# Substitutions in a minibinder against an Alteromonas Hpt domain-containing protein

The target is an Hpt domain-containing protein from Alteromonas.

Target sequence: MERAMRTENEFRNLSNHQPIWDKQEALRRLGNNASLLHTIAGMFIAQMEDKLAELNSALEKGDHEATRFVSHSIKGNAGDVGAVAVHKMAAELEKLAKAQNLDDINAVMPLFTATVSATLAAMGEE

Starting binder: MSKYSEEEFQEILSILLENIDKYEKKDPKKYKLYVILFLLFIRVFYDGDEEDEREYEELMKELKKQ

Predicted starting complex, target first:
Amino acid sequence: MERAMRTENEFRNLSNHQPIWDKQEALRRLGNNASLLHTIAGMFIAQMEDKLAELNSALEKGDHEATRFVSHSIKGNAGDVGAVAVHKMAAELEKLAKAQNLDDINAVMPLFTATVSATLAAMGEE
Amino acid sequence: MSKYSEEEFQEILSILLENIDKYEKKDPKKYKLYVILFLLFIRVFYDGDEEDEREYEELMKELKKQ
């Protein structure tokens, strides 16, 4: 309980204090290639529903390594496009999965999912 | 911390971008692979871990088969 509350507070802080989509940082990492950012943002939007389904399936099975693997993938993909909040949250999910602490992950999944949804909406308006 | 110098990073990045441009309208599979490779390389340079490096190397091997 205490550890789960700490994770929930951390995710709430990330949601409140990190940009949902830092387009400028993503552009800088890509050498200011706006066309390429558009392409990889589209790839990110197209795959995230399936990635969330994979994550939820792994959690339901109690599969620590599958949870870690999908979390690592989301972390990487979010970092590529400048989805900073999702990136940082996914990094924490990966860390928790490595520690076999799926209870803390389950506790924050609603906030993580909401953050992903907000991120995809922001990227879709551009 | 990256094992690549800034100069090495820019050189490899330039090569990957050339291949992205080359295949964009010519070979959708190679285009997608070079985009993924480019993203992995950027990760390895800035904040990637050993797993990201292995993914980069595996993709390089896949491209050599083509």
């Amino acid at each position: 309980m205490e550890r789960a509350m700490r994770t929930e507070n951390e995710f709430r802080n990330l949601s409140n204090h990190q940009p949902i989509w830092d387009k400028q940082e993503a552009l800088r990492r890509l050498g200011n290639n706006a066309s390429l950012l558009h392409t990889i943002a589209g790839m990110f939007i197209a795959q995230m529903e399936d990635k969330l389904a994979e994550l939820n399936s792994a959690l339901e099975k109690g599969d620590h390594e599958a949870t870690r693997f999908v979390s690592h993938s989301i972390k990487g993909n979010a970092g590529d496009v400048g989805a900073v909040a999702v990136h940082k949250m996914a990094a924490e999910l990966e860390k928790l999965a490595k520690a076999q602490n799926l209870d803390d992950i389950n506790a924050v999944m609603p906030l993580f999912t909401a953050t992903v949804s907000a991120t995809l909406a922001a990227m879709g308006e551009e | 911390m990256s094992k690549y110098s800034e100069e090495e990073f820019q050189e490899i990045l330039s090569i990957l971008l050339e291949n992205i441009d080359k295949y964009e309208k010519k070979d959708p599979k190679k285009y997608k692979l070079y985009v993924i490779l480019f993203l992995l390389f950027i990760r390895v340079f800035y904040d990637g871990d050993e797993e990201d490096e292995r993914e980069y190397e595996e993709l390089m091997k896949e491209l050599k088969k083509q």

All structures and binding outcomes here are computed predictions, not measurements.

## Mutant 1: I20R+I42F

True or false: I20R+I42F weakens binding relative to the starting design, our first reference.

Prediction: True, it becomes far weaker.

In the reference, binder Ile42 rests against target Arg29 and Leu30, while binder Ile20 grazes target Leu36. The mutant cannot be placed reliably on the target. The larger ring may crowd the site, or the new arginine may suit its nonpolar neighbor poorly.

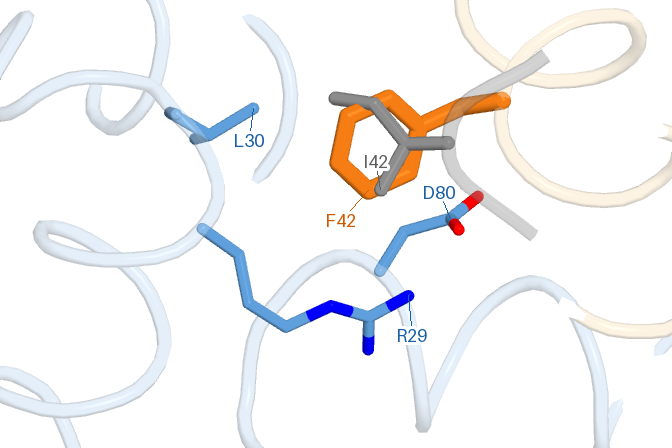
I42F with target Arg29, Leu30 and Asp80, showing the old side chain in gray, the new in orange and target residues in blue. In every panel, a dashed line is a polar contact in that particular model; the text goes by what most predictions agree on, which may be fewer bonds.

## Mutant 2: L39Y+R43N

If the reference acquires L39Y+R43N, which way does binding move?

Prediction: Sharply downward, most likely.

Binder Leu39 lies against target Ile40 and Asp80. One helical turn along, binder Arg43 touches target Gly76, hydrogen-bonds to Asn77 and forms a salt bridge with Asp80. No dependable complex emerges for the mutant. Neutral asparagine cannot keep the salt bridge, and tyrosine may be too bulky.

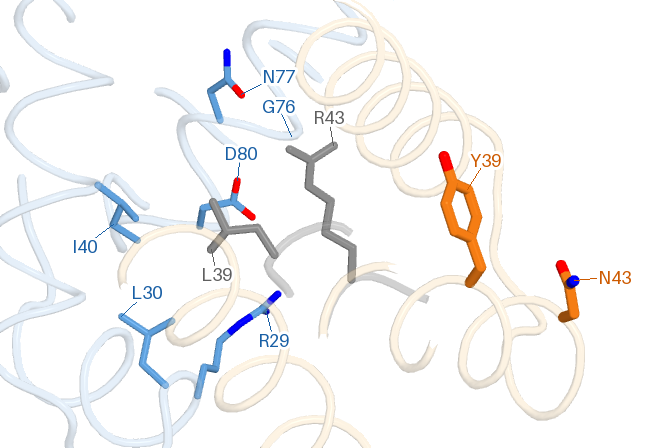
L39Y+R43N overlaid on the reference pose, with target Arg29, Leu30, Ile40, Gly76, Asn77 and Asp80.

## Mutant 3: V35I+Y46L

Is binding preserved, improved or reduced following V35I+Y46L?

Prediction: Improved.

Binder Val35 touches target Leu36, whereas isoleucine, one carbon larger, also reaches Ile40 and Met43. Binder Leu46 only skims target Arg29, which the tyrosine leans on. Fuller coverage of the nonpolar patch may explain the gain, though neither substitution is tested alone. This mutant becomes the reference.

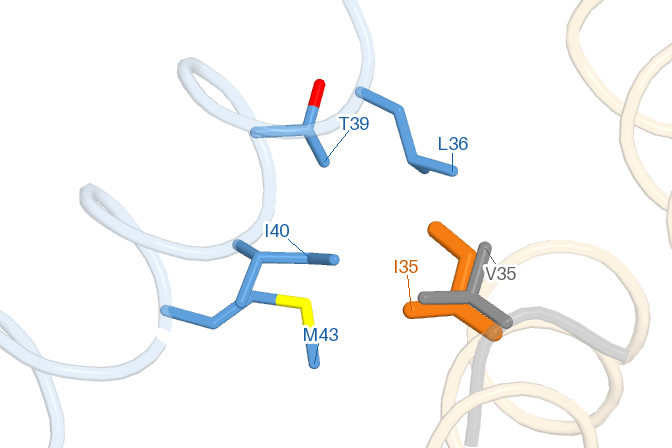
V35I with target Leu36, Thr39, Ile40 and Met43.

## Mutant 4: I42A+D49P

Is I42A+D49P a gain or a loss for binding?

Prediction: Seemingly a large loss.

Binder Ile42 now lightly touches target Arg29 and Leu30, and Asp49, in a binder loop, brushes target His72 and Lys75. Such faint contacts hardly explain why the mutant's placement becomes uncertain. Alanine may leave a gap, or proline may distort the loop.

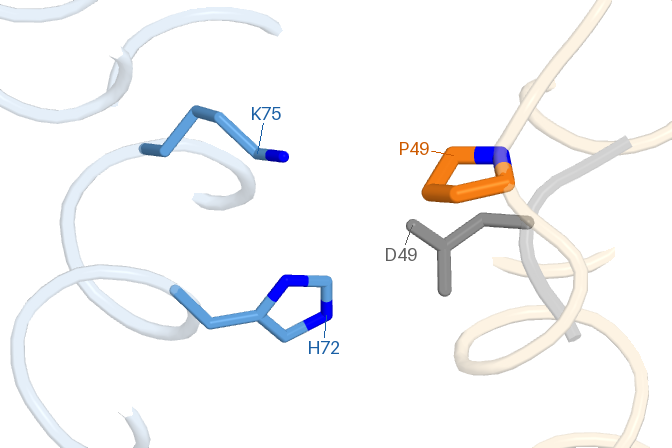
D49P with target His72 and Lys75.

## Mutant 5: F38Y+F45Y

Is it correct that F38Y+F45Y outperforms the reference in binding?

Prediction: Correct; it outperforms the reference.

Each ring gains a hydroxyl. Binder Tyr38 meets target Leu30 and Leu36 just as phenylalanine does, and binder position 45 makes no lasting target contact in either form. The contacts leave the gain unexplained. Both substitutions join the reference.

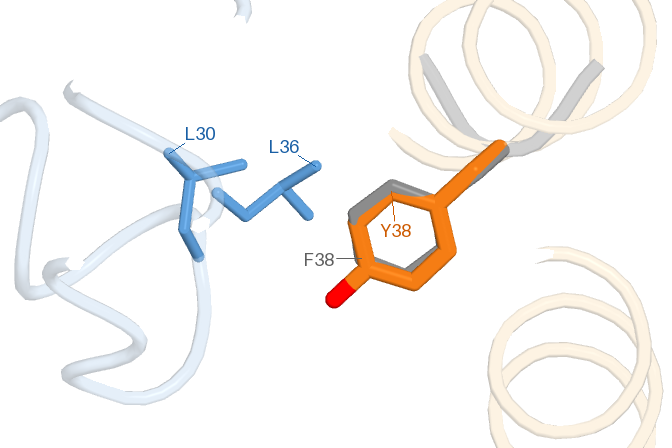
F38Y with target Leu30 and Leu36.

## Mutant 6: L39K+D52L

Following L39K+D52L, how does the binder compare with the reference?

Prediction: It binds far worse.

The reference sets binder Leu39 against target Ile40 and Asp80, while binder Asp52 hydrogen-bonds to target His72. The mutant has no trustworthy bound arrangement. Burying lysine's charge may cost more than the nearby aspartate repays, and a leucine side chain cannot make the hydrogen bond.

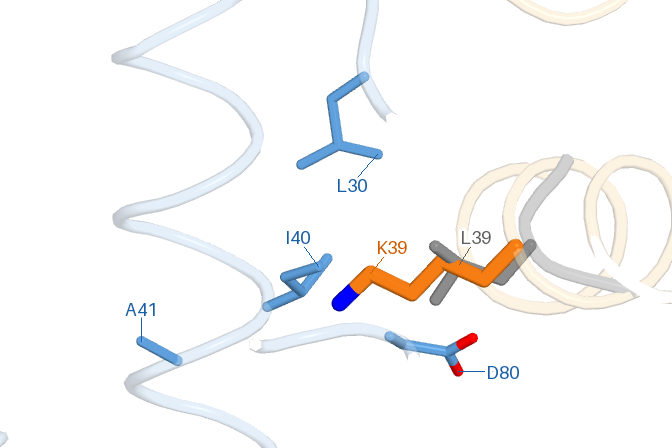
L39K overlaid on the reference pose, with target Leu30, Ile40, Ala41 and Asp80.

## Mutant 7: E24K+I42K

True or false: E24K+I42K weakens binding.

Prediction: True, and by a wide margin.

Binder Glu24 has no stable target partner, while binder Ile42 grazes target Arg29 and Leu30. How the mutant would dock is unclear. Lysine at position 42 may be unwelcome beside a positive arginine and a nonpolar leucine.

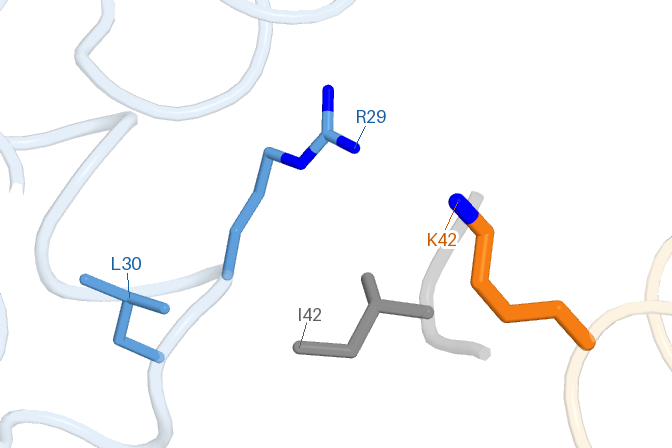
I42K overlaid on the reference pose, with target Arg29 and Leu30.

## Mutant 8: K32E+I36T

Suppose the reference acquires K32E+I36T: where does binding go?

Prediction: Probably nowhere; it stays about flat.

Neither position on the binder's second helix consistently touches the target before or after, which may explain the tolerance. Elsewhere, binder Asp47 gains a salt bridge with target Arg29, while binder Asp49 approaches the similarly charged target Glu94. The reference stays unchanged.

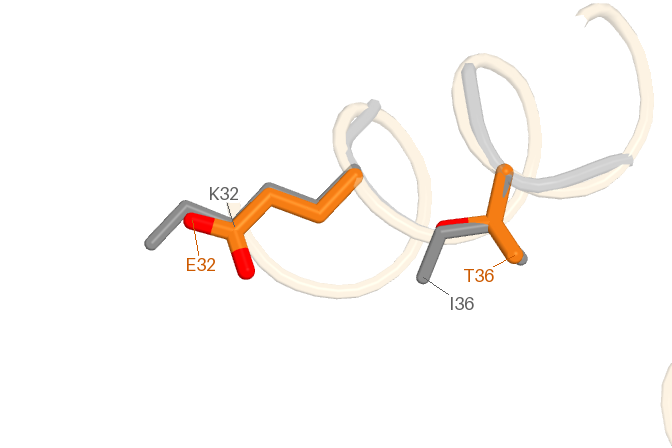
K32E+I36T, with no target residue near enough to draw.

## Mutant 9: Y31F+E51Y

Does Y31F+E51Y preserve, improve or reduce binding?

Prediction: It greatly reduces it.

Either ring at binder position 31 contacts target Thr39. Binder Glu51, on the third helix, forms a salt bridge with target Arg68 and rests on His72; tyrosine does neither, making it the likelier cause. Binder Asp52 also trades its hydrogen bond to target His72 for a salt bridge with Arg68.

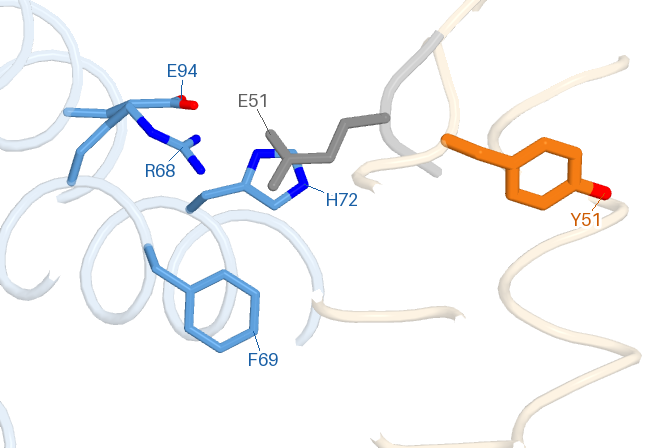
E51Y with target Arg68, Phe69, His72 and Glu94.

## Mutant 10: L17F+L39M

Would you call L17F+L39M a gain or a loss for binding?

Prediction: Seemingly neither; a wash.

Binder Met39 keeps leucine's contacts with target Ile40 and Asp80, plausibly because it is also nonpolar and similar in size. Binder Leu17 brushes target Asn33 and Leu36, and phenylalanine brushes only Asn33. Neither substitution is carried forward.

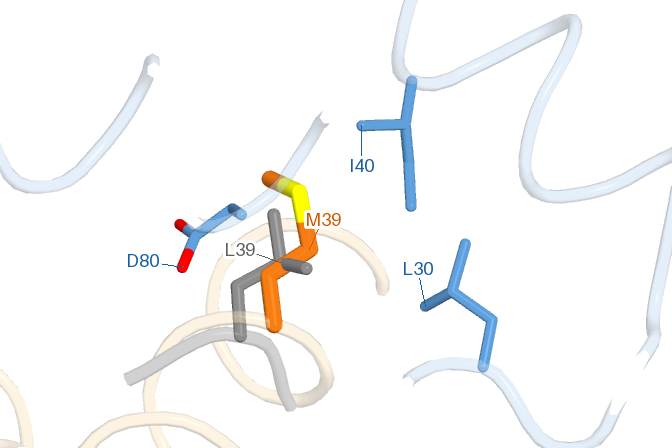
L39M with target Leu30, Ile40 and Asp80.

## Mutant 11: L17V+E51T

Is it correct that L17V+E51T binds better than the reference?

Prediction: Incorrect; it falls far short.

Binder Val17 loses leucine's faint target contacts. Binder Thr51 still touches target His72 but gives up the salt bridge to Arg68, a plausible source of the loss. A new hydrogen bond from binder Tyr38 to the backbone of target Leu30 apparently cannot compensate.

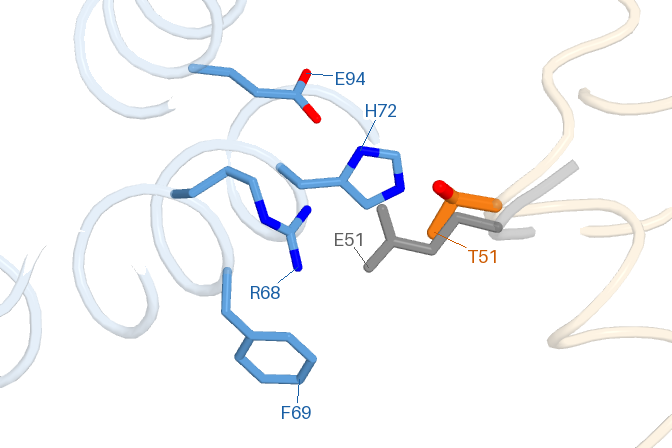
E51T with target Arg68, Phe69, His72 and Glu94.

## Mutant 12: Y31I+R43Q

After Y31I+R43Q, how does binding compare with the reference?

Prediction: It is much worse.

In the reference, binder Tyr31 lies against target Thr39, and binder Arg43 touches target Gly76 and pairs with Asp80. The mutant yields no convincing complex. Glutamine lacks the charge for that pairing, though losing the ring at position 31 may also matter.

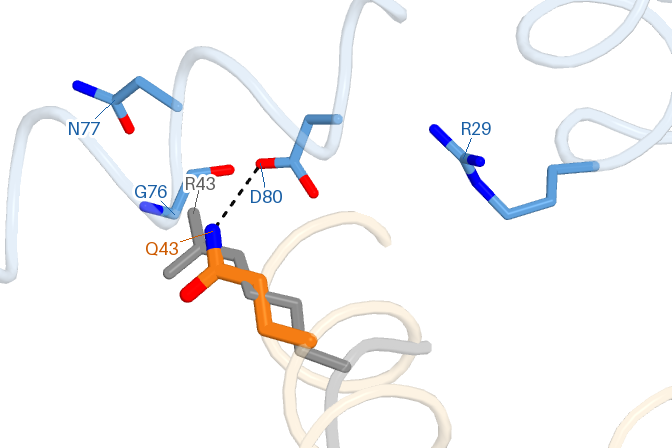
R43Q with target Arg29, Gly76, Asn77 and Asp80.

## Mutant 13: L39A+E51D

True or false: L39A+E51D makes a weaker binder.

Prediction: True, a much weaker one.

Binder Ala39 still touches target Asp80 but no longer reaches Ile40. Binder Asp51 retains glutamate's salt bridge to target Arg68 and its contact with His72. Lost nonpolar packing is thus the likelier cause, although the shorter acid may contribute.

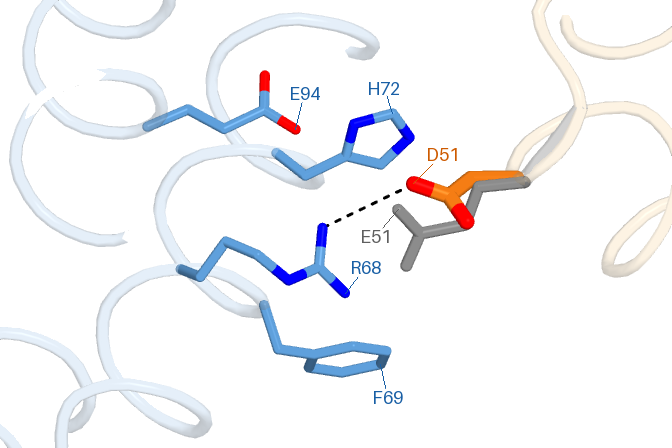
E51D with target Arg68, Phe69, His72 and Glu94.

## Mutant 14: L13S+Y31F

If the reference takes on L13S+Y31F, which direction does binding move?

Prediction: Upward, most likely.

Binder position 13, on the first helix, has no persistent target contact as leucine or serine. Binder Phe31 lacks tyrosine's hydroxyl but still meets target Thr39. These contacts do not explain the gain, but it suggests that E51Y drives the loss in mutant 9. This mutant becomes the reference.

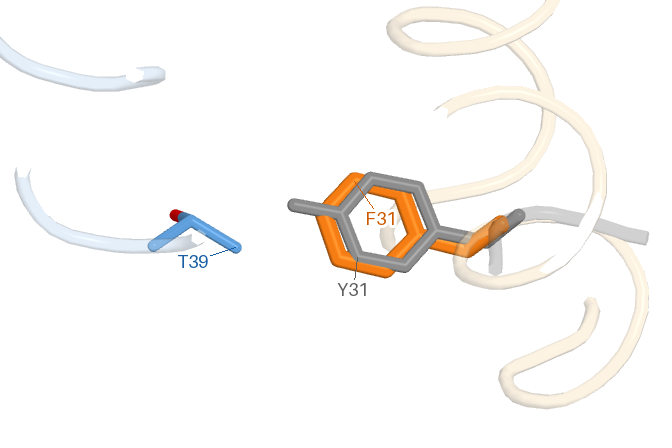
Y31F with target Thr39.

## Mutant 15: R43T+E51T

Is binding preserved, improved or reduced with R43T+E51T?

Prediction: Reduced.

Binder Thr43 merely grazes target Arg29 and Asp80, losing arginine's salt bridge, its hydrogen bond to target Asn77 and its contact with Gly76. Binder Thr51 keeps target His72 but loses Arg68. Threonine seems to lack the reach and charge these sites call for.

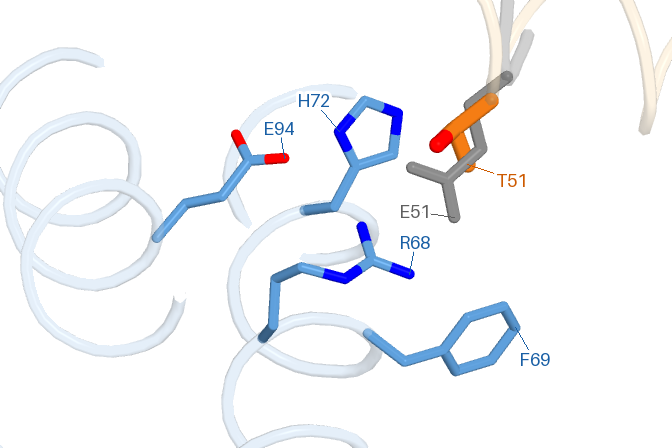
E51T with target Arg68, Phe69, His72 and Glu94.

## Mutant 16: I42K+E53L

In your view, is I42K+E53L a gain or a loss for binding?

Prediction: Seemingly a loss.

Binder Lys42 replaces isoleucine's light contacts with a hydrogen bond to the backbone of target Arg29. Binder position 53 has no regular target partner either way. However, binder Arg43 loses its hydrogen bond to target Asn77, and binder Lys32 and Leu46 lose their packing against target Met43 and Arg29, respectively. These disturbances may outweigh the new bond.

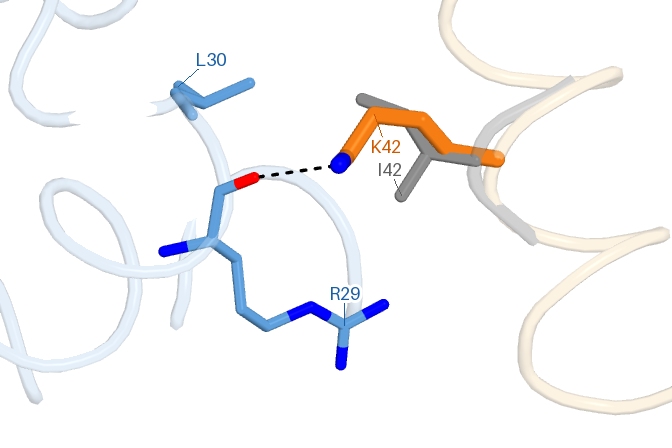
I42K with target Arg29 and Leu30.

## The design carrying L13S+Y31F+V35I+F38Y+F45Y+Y46L

Mutant 14 is the best overall. Its interface is modelled with confidence, and it is predicted to bind far better than the starting design.

Final sequence: MSKYSEEEFQEISSILLENIDKYEKKDPKKFKLYIILYLLFIRVYLDGDEEDEREYEELMKELKKQ

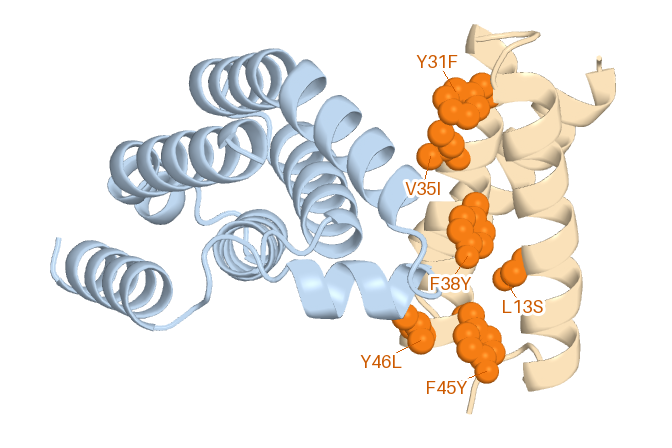
The final complex, with the target pale blue, the binder pale orange and side chains that differ from the start as orange spheres.

## What this target wants from a binder

The predictions favor a largely nonpolar face on the binder's second helix. Binder Phe31 meets target Thr39, binder Ile35 covers target Leu36 and Met43, and binder Tyr38 and Leu46 rest against target Leu36 and Arg29, respectively. Binder position 39 appears to need a medium-sized nonpolar side chain, leucine or methionine, that reaches target Ile40.

They also favor matched polar partners: binder Arg43 for target Asp80 and Asn77, binder Glu51 for target Arg68 despite nearby Glu94, and binder Asp52 for target His72.

Because substitutions come in pairs, individual effects remain inferences. Still, the predictions argue against removing the charge at binder position 43 or 51, putting a tiny, aromatic or positive side chain at 39, or replacing Ile42 with alanine, phenylalanine or lysine, however light its target contacts look.